# Side-chain changes in a minibinder against a PH domain-containing protein

The target is a PH domain-containing protein from Thermoactinomycetaceae.

Target sequence: MPYSDFIRVKRMEGELLLSQKRNRLGCTLTTRELIFQKPHTSYQVMLSDTLGILPFQLNPTGSMQRWDETGITSPFTQNYYRISASRIFIINRNGRFEREATDLLIPLSDRFIHHLQQHTDLVSIPTS

Starting minibinder sequence: DDDDDDDDADGLDEASLTMIFIDLQIFLKSNGLHEAYNRAIILFNENGLRGMIKKFKKENPDIWKEFKKYRKAMRQ

Here is the predicted structure of the unmutated complex.
């Protein structure tokens, strides 16, 4: 995937673990940060500010909501996770701004969750 | 009237809806609109992305208007 579609984050901390971009939306995980990129704006969540990452289960009657109308595959799956963090940072051309974000519901691919499980204790999935 | 790309959820692809949902969550939280945030999450859980956007906009037209201003400012 080309990197040129997004405003570049000036300096990522830690070692790059995974980066996925599709349709002007990017998600990047390093050993220290989780970054969501869209045109003109990036959202940065430091793992040290993160309290937990929990799966968000969509409506159990999801069959009534299971119309896959597009057939378009997104790098951001329908698997949503609640990210609890004491703060987040918004990065745009005007600077880097702290926001008090306690919960943020975000789609994360299985690959991102796998890396988070290998490198942090933040993901709470009831498995072995 | 010229914001049809955000107002017509039926015409948007999944990636665009995802970006709107992420932006909406941050907007609502950042402005202390916790009841509206909780309502959006309930609507998402019950109706999915597309249904949530359509119903949230209908239930909260003034908040949606401010949200569109927020998104437009982010593009600058």
């Amino acid at each position: 995937m080309p990197y040129s579609d997004f405003i570049r984050v000036k300096r990522m901390e830690g070692e790059l673990l995974l980066s996925q971009k599709r349709n002007r939306l990017g998600c990047t995980l390093t050993t220290r940060e989780l970054i969501f990129q869209k045109p003109h704006t990036s959202y940065q969540v430091m793992l040290s500010d993160t309290l937990g990452i929990l799966p968000f289960q969509l409506n159990p009657t999801g069959s009534m909501q299971r119309w896959d109308e597009t057939g378009i595959t997104s790098p951001f799956t329908q698997n949503y996770y609640r990210i609890s963090a004491s703060r987040i940072f918004i990065i745009n051309r005007n600077g880097r701004f702290e926001r008090e974000a306690t919960d943020l519901l975000i789609p994360l691919s299985d690959r991102f969750i796998h890396h988070l499980q290998q490198h942090t204790d933040l993901v709470s999935i009831p498995t072995s | 009237d010229d914001d049809d790309d955000d107002d017509d959820a039926d015409g948007l692809d999944e990636a665009s809806l995802t970006m709107i949902f992420i932006d909406l969550q941050i907007f609502l939280k950042s402005n202390g609109l916790h009841e509206a945030y909780n309502r959006a999450i309930i609507l998402f859980n019950e109706n999915g992305l597309r249904g949530m956007i359509k119903k949230f906009k209908k239930e909260n037209p003034d908040i949606w208007k401010e949200f569109k201003k927020y998104r437009k400012a982010m593009r600058q």

All structures and effects on binding described here come from computation rather than experiment.

## Design 1: I26→Y

The change I26→Y, in the binder's first helix, is predicted to destabilize the complex relative to the starting design. Isoleucine sits against a hydrophobic cluster formed by target Y43, I88 and L104. Tyrosine keeps I88 but trades the others for target I90 and R99, while binder F44 loses touch with target L105. The long, polar-tipped ring probably overshoots a patch that suits a compact aliphatic group.

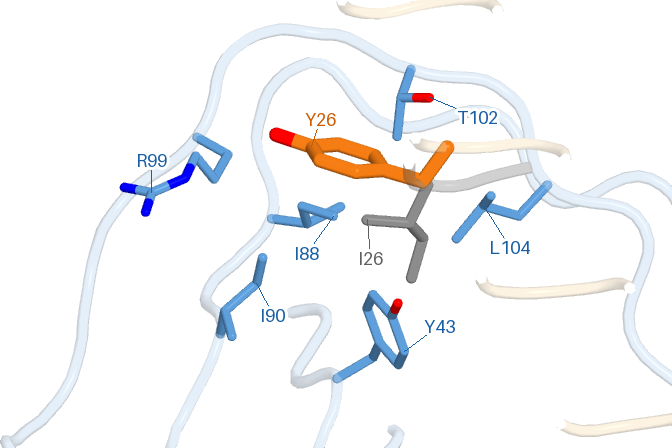
I26→Y, with the old side chain in gray, the new one in orange and target residues, including Y43, I88, I90, R99 and L104, in blue. The close-ups each come from a single predicted structure, whose polar contacts are dashed; the text goes by what most predictions agree on, which may be fewer bonds.

## Design 2: E46→D and R50→N

With E46→D in helix 2 and R50→N in helix 3, predicted binding is essentially unchanged. Binder position 46 exchanges a backbone hydrogen bond to target Q65 for a hydrogen bond to target N59. Binder R50 only grazes target E69, and asparagine finds no lasting partner. One polar contact appears to substitute for another, and neither change is kept.

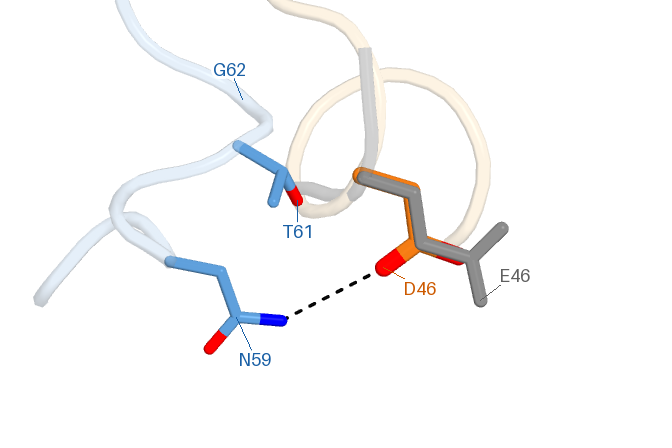
E46→D beside target N59, T61 and G62.

## Design 3: F21→Y

Predicted affinity decreases sharply when helix 1 carries F21→Y. The phenylalanine lies against target Y80 and L105, whereas tyrosine retains only L105. The side chains differ by just a hydroxyl, which is costly to bury without a hydrogen-bond partner. That cost, or the extra room the hydroxyl needs, may keep the ring from settling against Y80.

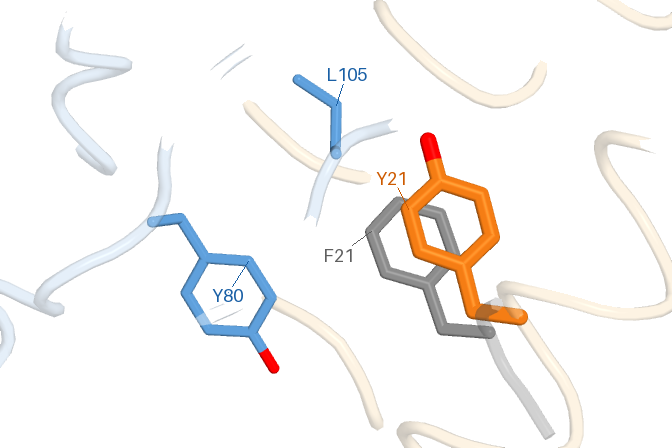
F21→Y with target Y80 and L105.

## Design 4: Q25→F

For Q25→F, also in helix 1, the predicted effect is negative. Glutamine rests against target L104 and L105 and forms a hydrogen bond to the L105 backbone. Phenylalanine still touches L105 but cannot make that bond. Binder T18, M19 and I22 pick up contacts, while I26 and F44 lose some. Even among leucines, an available backbone group can favor a polar partner, and that seems to be the case here.

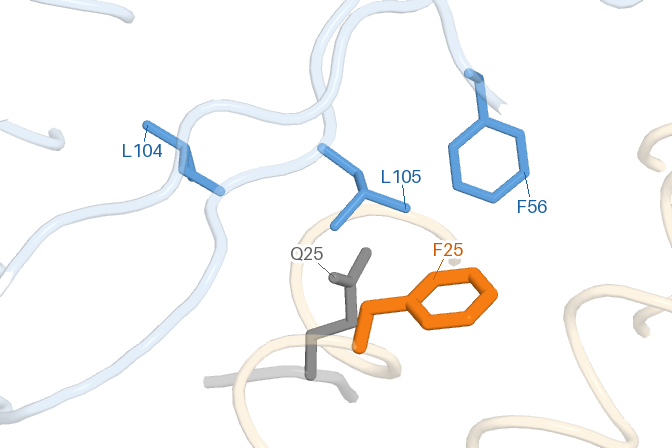
Q25→F near target F56, L104 and L105.

## Design 5: F44→Y

Predicted binding is reduced by F44→Y in helix 2. The original ring nestles among target F56, L58, Y80 and L105, and tyrosine keeps all but L105. A hydroxyl may be poorly accommodated in these largely nonpolar surroundings, so the missing contact need not be the cause.

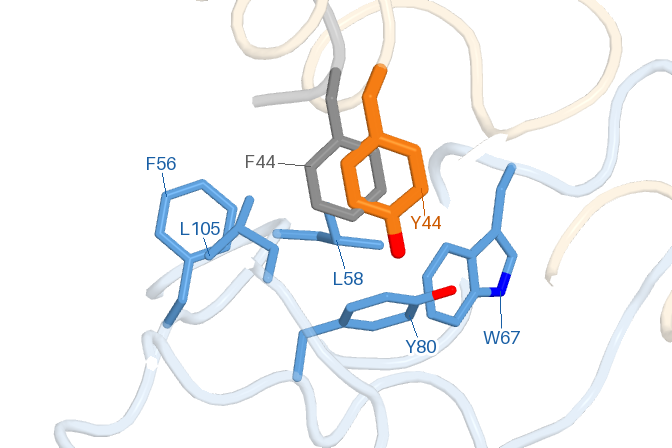
F44→Y among target F56, L58, W67, Y80 and L105.

## Design 6: F21→Y and E46→Q

Combining F21→Y in helix 1 with E46→Q in helix 2 is predicted to destabilize the complex strongly. Binder Y21 again lacks the contact with target Y80, and Q46 loses the backbone hydrogen bond to target Q65 with nothing steady in its place. Since F21→Y alone carries a large penalty, it probably accounts for this one. The starting sequence remains the best design so far.

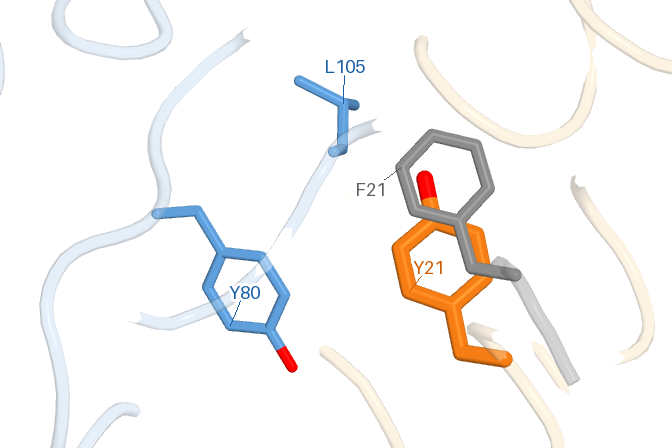
The F21→Y change of this pair, with target Y80 and L105.

## Design 7: I41→V

Shortening a helix 2 side chain through I41→V increases predicted affinity. Both residues touch target F56 and L105, so the contacts do not explain the gain. Valine may simply fit the same surface with less crowding. The change is carried forward in what is now the best design so far.

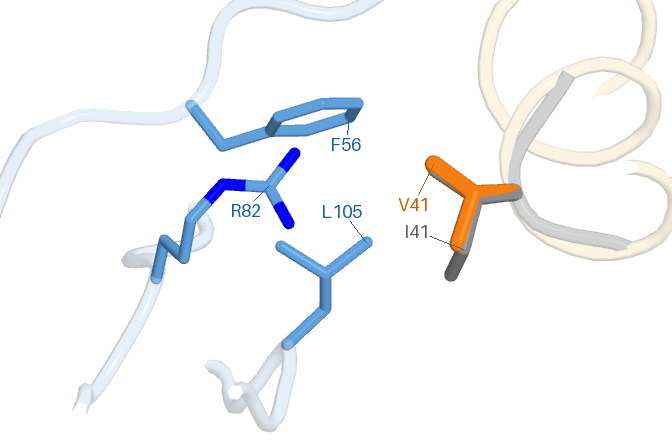
I41→V alongside target F56, R82 and L105.

## Design 8: T18→I

Adding T18→I in helix 1 has a roughly neutral predicted effect. Isoleucine preserves threonine's contact with target P107 and also reaches target L25, but binder F44 slips away from target L105. The added nonpolar contact may be offset by that loss, or both may matter little. Threonine stays.

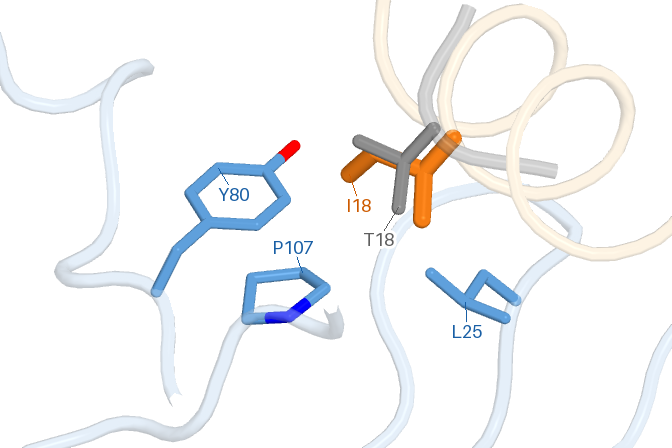
T18→I with target L25, Y80 and P107.

## Design 9: K29→Q

In helix 1, K29→Q is predicted to stabilize the complex. Lysine lies against target T102 and hydrogen-bonds to it. Glutamine stays against T102 but bonds instead to the backbone of target D103. A neutral amide complements a peptide group and is easier to strip of water than a charged amine, which may explain the gain. Q29 joins V41 in the best design so far.

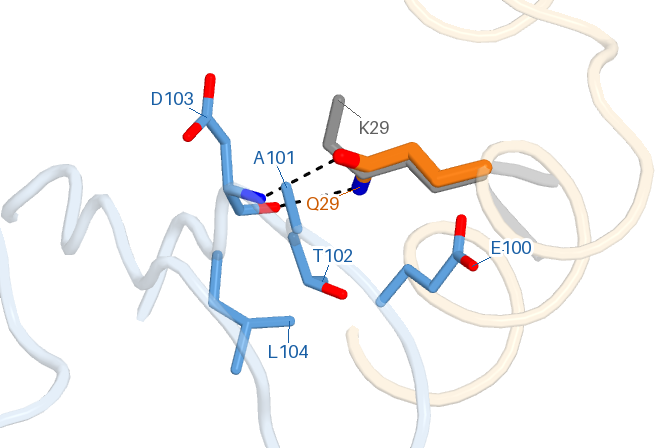
K29→Q along the target segment from E100 to L104, including T102 and D103.

## Design 10: Q25→F and E46→H

Predicted affinity decreases with Q25→F in helix 1 and E46→H in helix 2. Binder F25 meets target F56 and L105 but gives up L104 and the hydrogen bond to the L105 backbone. Binder E46 now only brushes target N59, and histidine makes no persistent contact. Elsewhere, binder T18 and F21 gain contacts, while I26 and V41 lose some and Y37 loses its bond to the target D103 backbone. The resemblance to design 4 points to position 25 as the likelier cause.

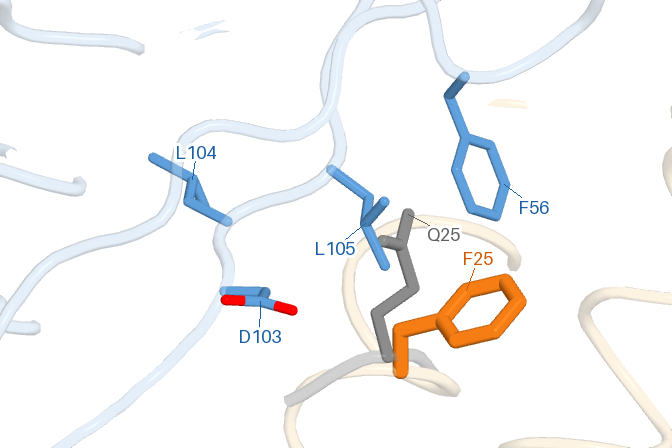
Q25→F next to target F56, D103, L104 and L105.

## Design 11: Q25→W

The predicted effect of Q25→W, a still larger ring at this helix 1 site, is strongly negative. Tryptophan touches target F56, L104 and L105, yet the backbone hydrogen bond is gone and the binder shifts on the target. Although binder T18 and I22 find new partners, T18 and M19 leave target L25, and binder I26 leaves target I88. Excess bulk seems to compound the loss of the polar anchor.

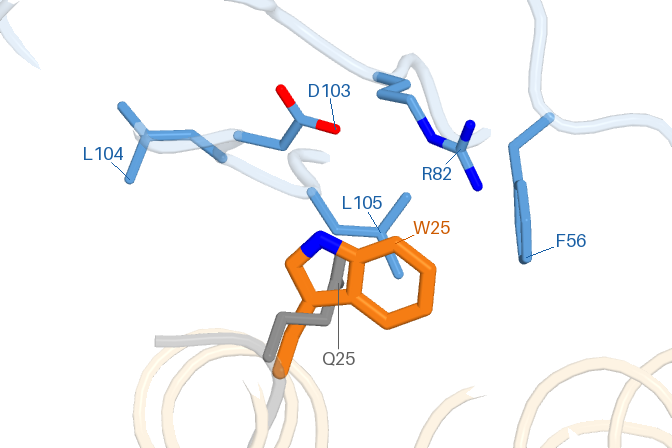
Q25→W amid target F56, R82, D103, L104 and L105.

## Design 12: N45→Q and E46→N

Predicted binding is improved by the neighboring helix 2 changes N45→Q and E46→N. Binder position 45 keeps its contact with target F56 and its backbone-to-backbone hydrogen bond with target N59, but the longer side chain bonds to the backbone of Q57 rather than N59. Binder N46 hydrogen-bonds to N59, which glutamate scarcely reached.

The new amides may share this target loop more comfortably, though neither can be credited separately. Both are carried forward, with Q29 and V41, in the best design so far.

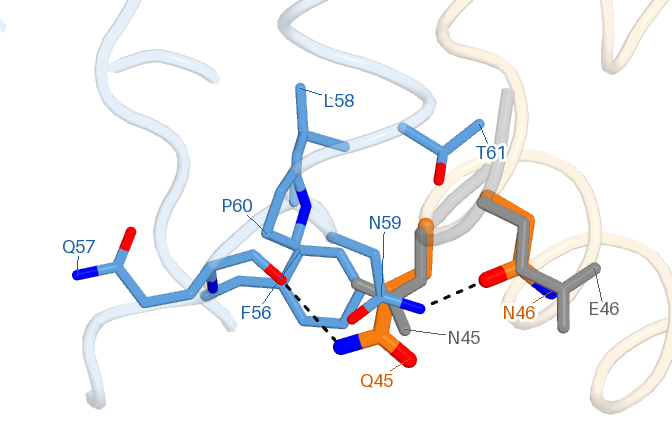
N45→Q and E46→N beside the target stretch from F56 to T61, including Q57 and N59.

## Design 13: Q45→K

The further helix 2 change Q45→K leaves predicted affinity about the same. Lysine maintains the contact with target F56 and the hydrogen bonds to the Q57 and N59 backbones, and it also leans against N59. A long, flexible side chain ending in a hydrogen-bond donor apparently serves here, whether charged or neutral. Glutamine is retained.

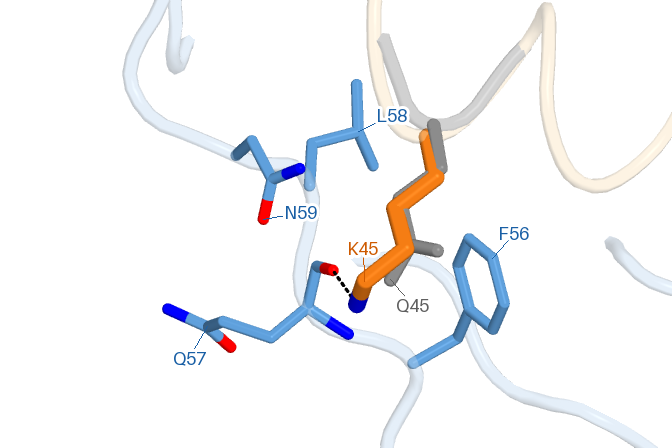
Q45→K with target F56, Q57, L58 and N59.

## Design 14: Q25→L and Q45→I

Together, Q25→L in helix 1 and Q45→I in helix 2 greatly reduce predicted binding. The binder cannot be placed reliably on the target, so its new contacts are unknown. Neither aliphatic side chain could reproduce the glutamines' hydrogen bonds to the backbones of target L105 and Q57. That is a plausible cause, but the share of each change is unresolved.

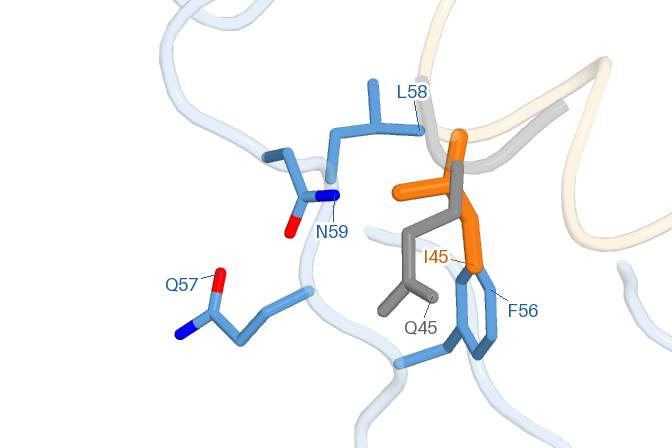
Q45→I, with the variant laid onto the earlier design's pose, near target F56, Q57, L58 and N59.

## Design 15: Q76→M

At the binder's C-terminus, Q76→M leaves predicted binding practically unchanged. Both residues hydrogen-bond to target R93 through their own backbone, which probably explains why the side chain matters little. The change is not adopted.

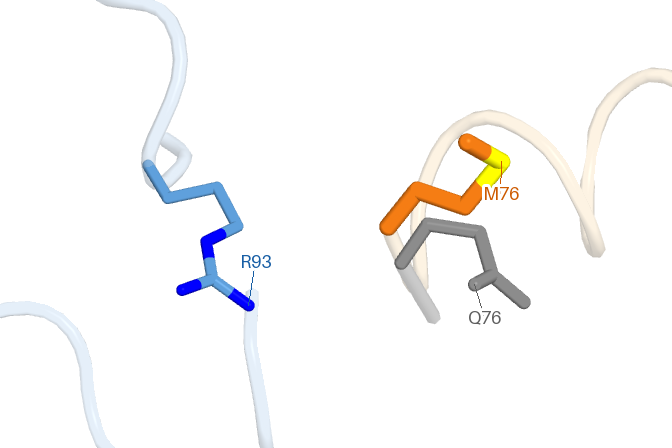
Q76→M beside target R93.

## Design 16: Q76→N

The predicted effect of Q76→N, in the same terminal loop, is also about neutral. Asparagine loses the backbone hydrogen bond and makes only glancing contact with target R93. The bond itself therefore seems to contribute little, as is common at flexible chain ends. Q76 stays.

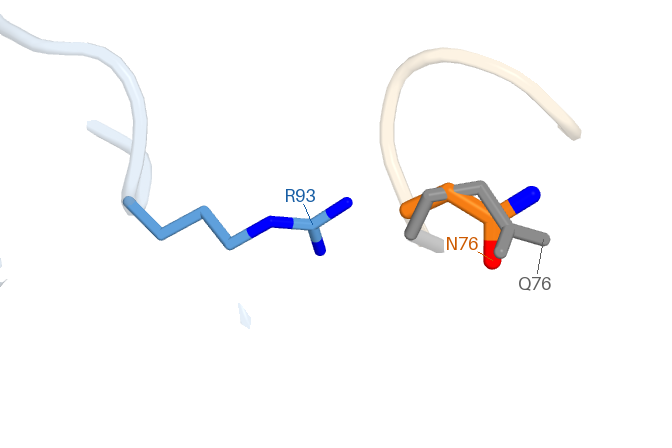
Q76→N near target R93.

## Design 17: M19→N and Q25→Y

The helix 1 pair M19→N and Q25→Y is predicted to destabilize the complex severely. Methionine spans target R24, L25, K38 and P39, whereas the short, polar asparagine reaches only K38. Binder Y25 touches target L105 but loses L104 and the backbone hydrogen bond. Binder A15, T18 and I22 gain contacts, but the losses include binder Q29 against target T102 and the bond from binder Y37 to target D103. Both changes may contribute, and M19→N is never tested alone.

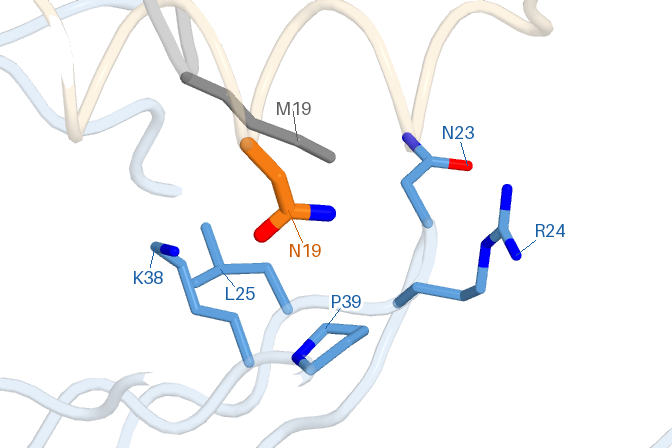
M19→N among target N23, R24, L25, K38 and P39.

## The final design

The best design overall is design 12, which carries K29→Q, I41→V, N45→Q and E46→N. Its predicted binding is greatly improved over the start, and its interface is modelled with confidence.

Final sequence: DDDDDDDDADGLDEASLTMIFIDLQIFLQSNGLHEAYNRAVILFQNNGLRGMIKKFKKENPDIWKEFKKYRKAMRQ

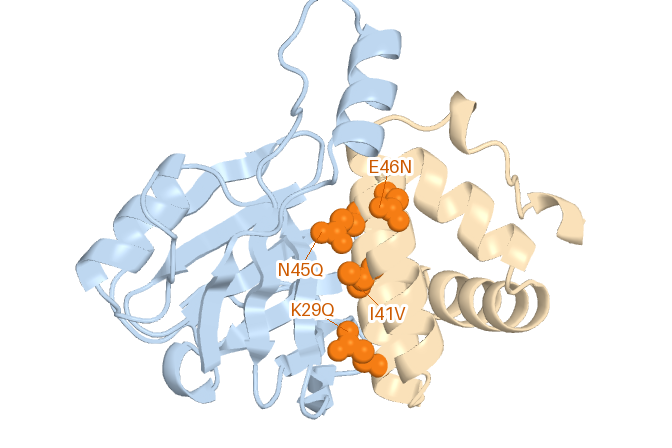
The whole final complex, with the target in pale blue, the binder in pale orange and the side chains that differ from the start as orange spheres.

## What this target wants from a binder

The predictions favor closely fitted nonpolar side chains interspersed with polar ones that bond to the target's backbone. On helix 1, they favor phenylalanine at 21 against target L105, isoleucine at 26 against target Y43, I88 and L104, and glutamines at 25 and 29 to reach the backbones of target L105 and D103. Binder M19 and I22 add nonpolar contact, and binder D23 forms a salt bridge with target K38 and a hydrogen bond with Y43, although no design isolates their contributions.

On helix 2, the predictions favor a small valine at 41 and phenylalanine at 44, both against target F56. Position 45 suits a long donor, glutamine or lysine, directed at the target Q57 backbone, accompanied by asparagine at 46 facing target N59. Binder positions 18 and 76 tolerate the changes tried without benefiting from them.

The changes to avoid are tyrosine at 21, 26 or 44 and aromatic or aliphatic replacements for binder Q25. Every design that gives up this glutamine has lower predicted affinity, even when new contacts form around it.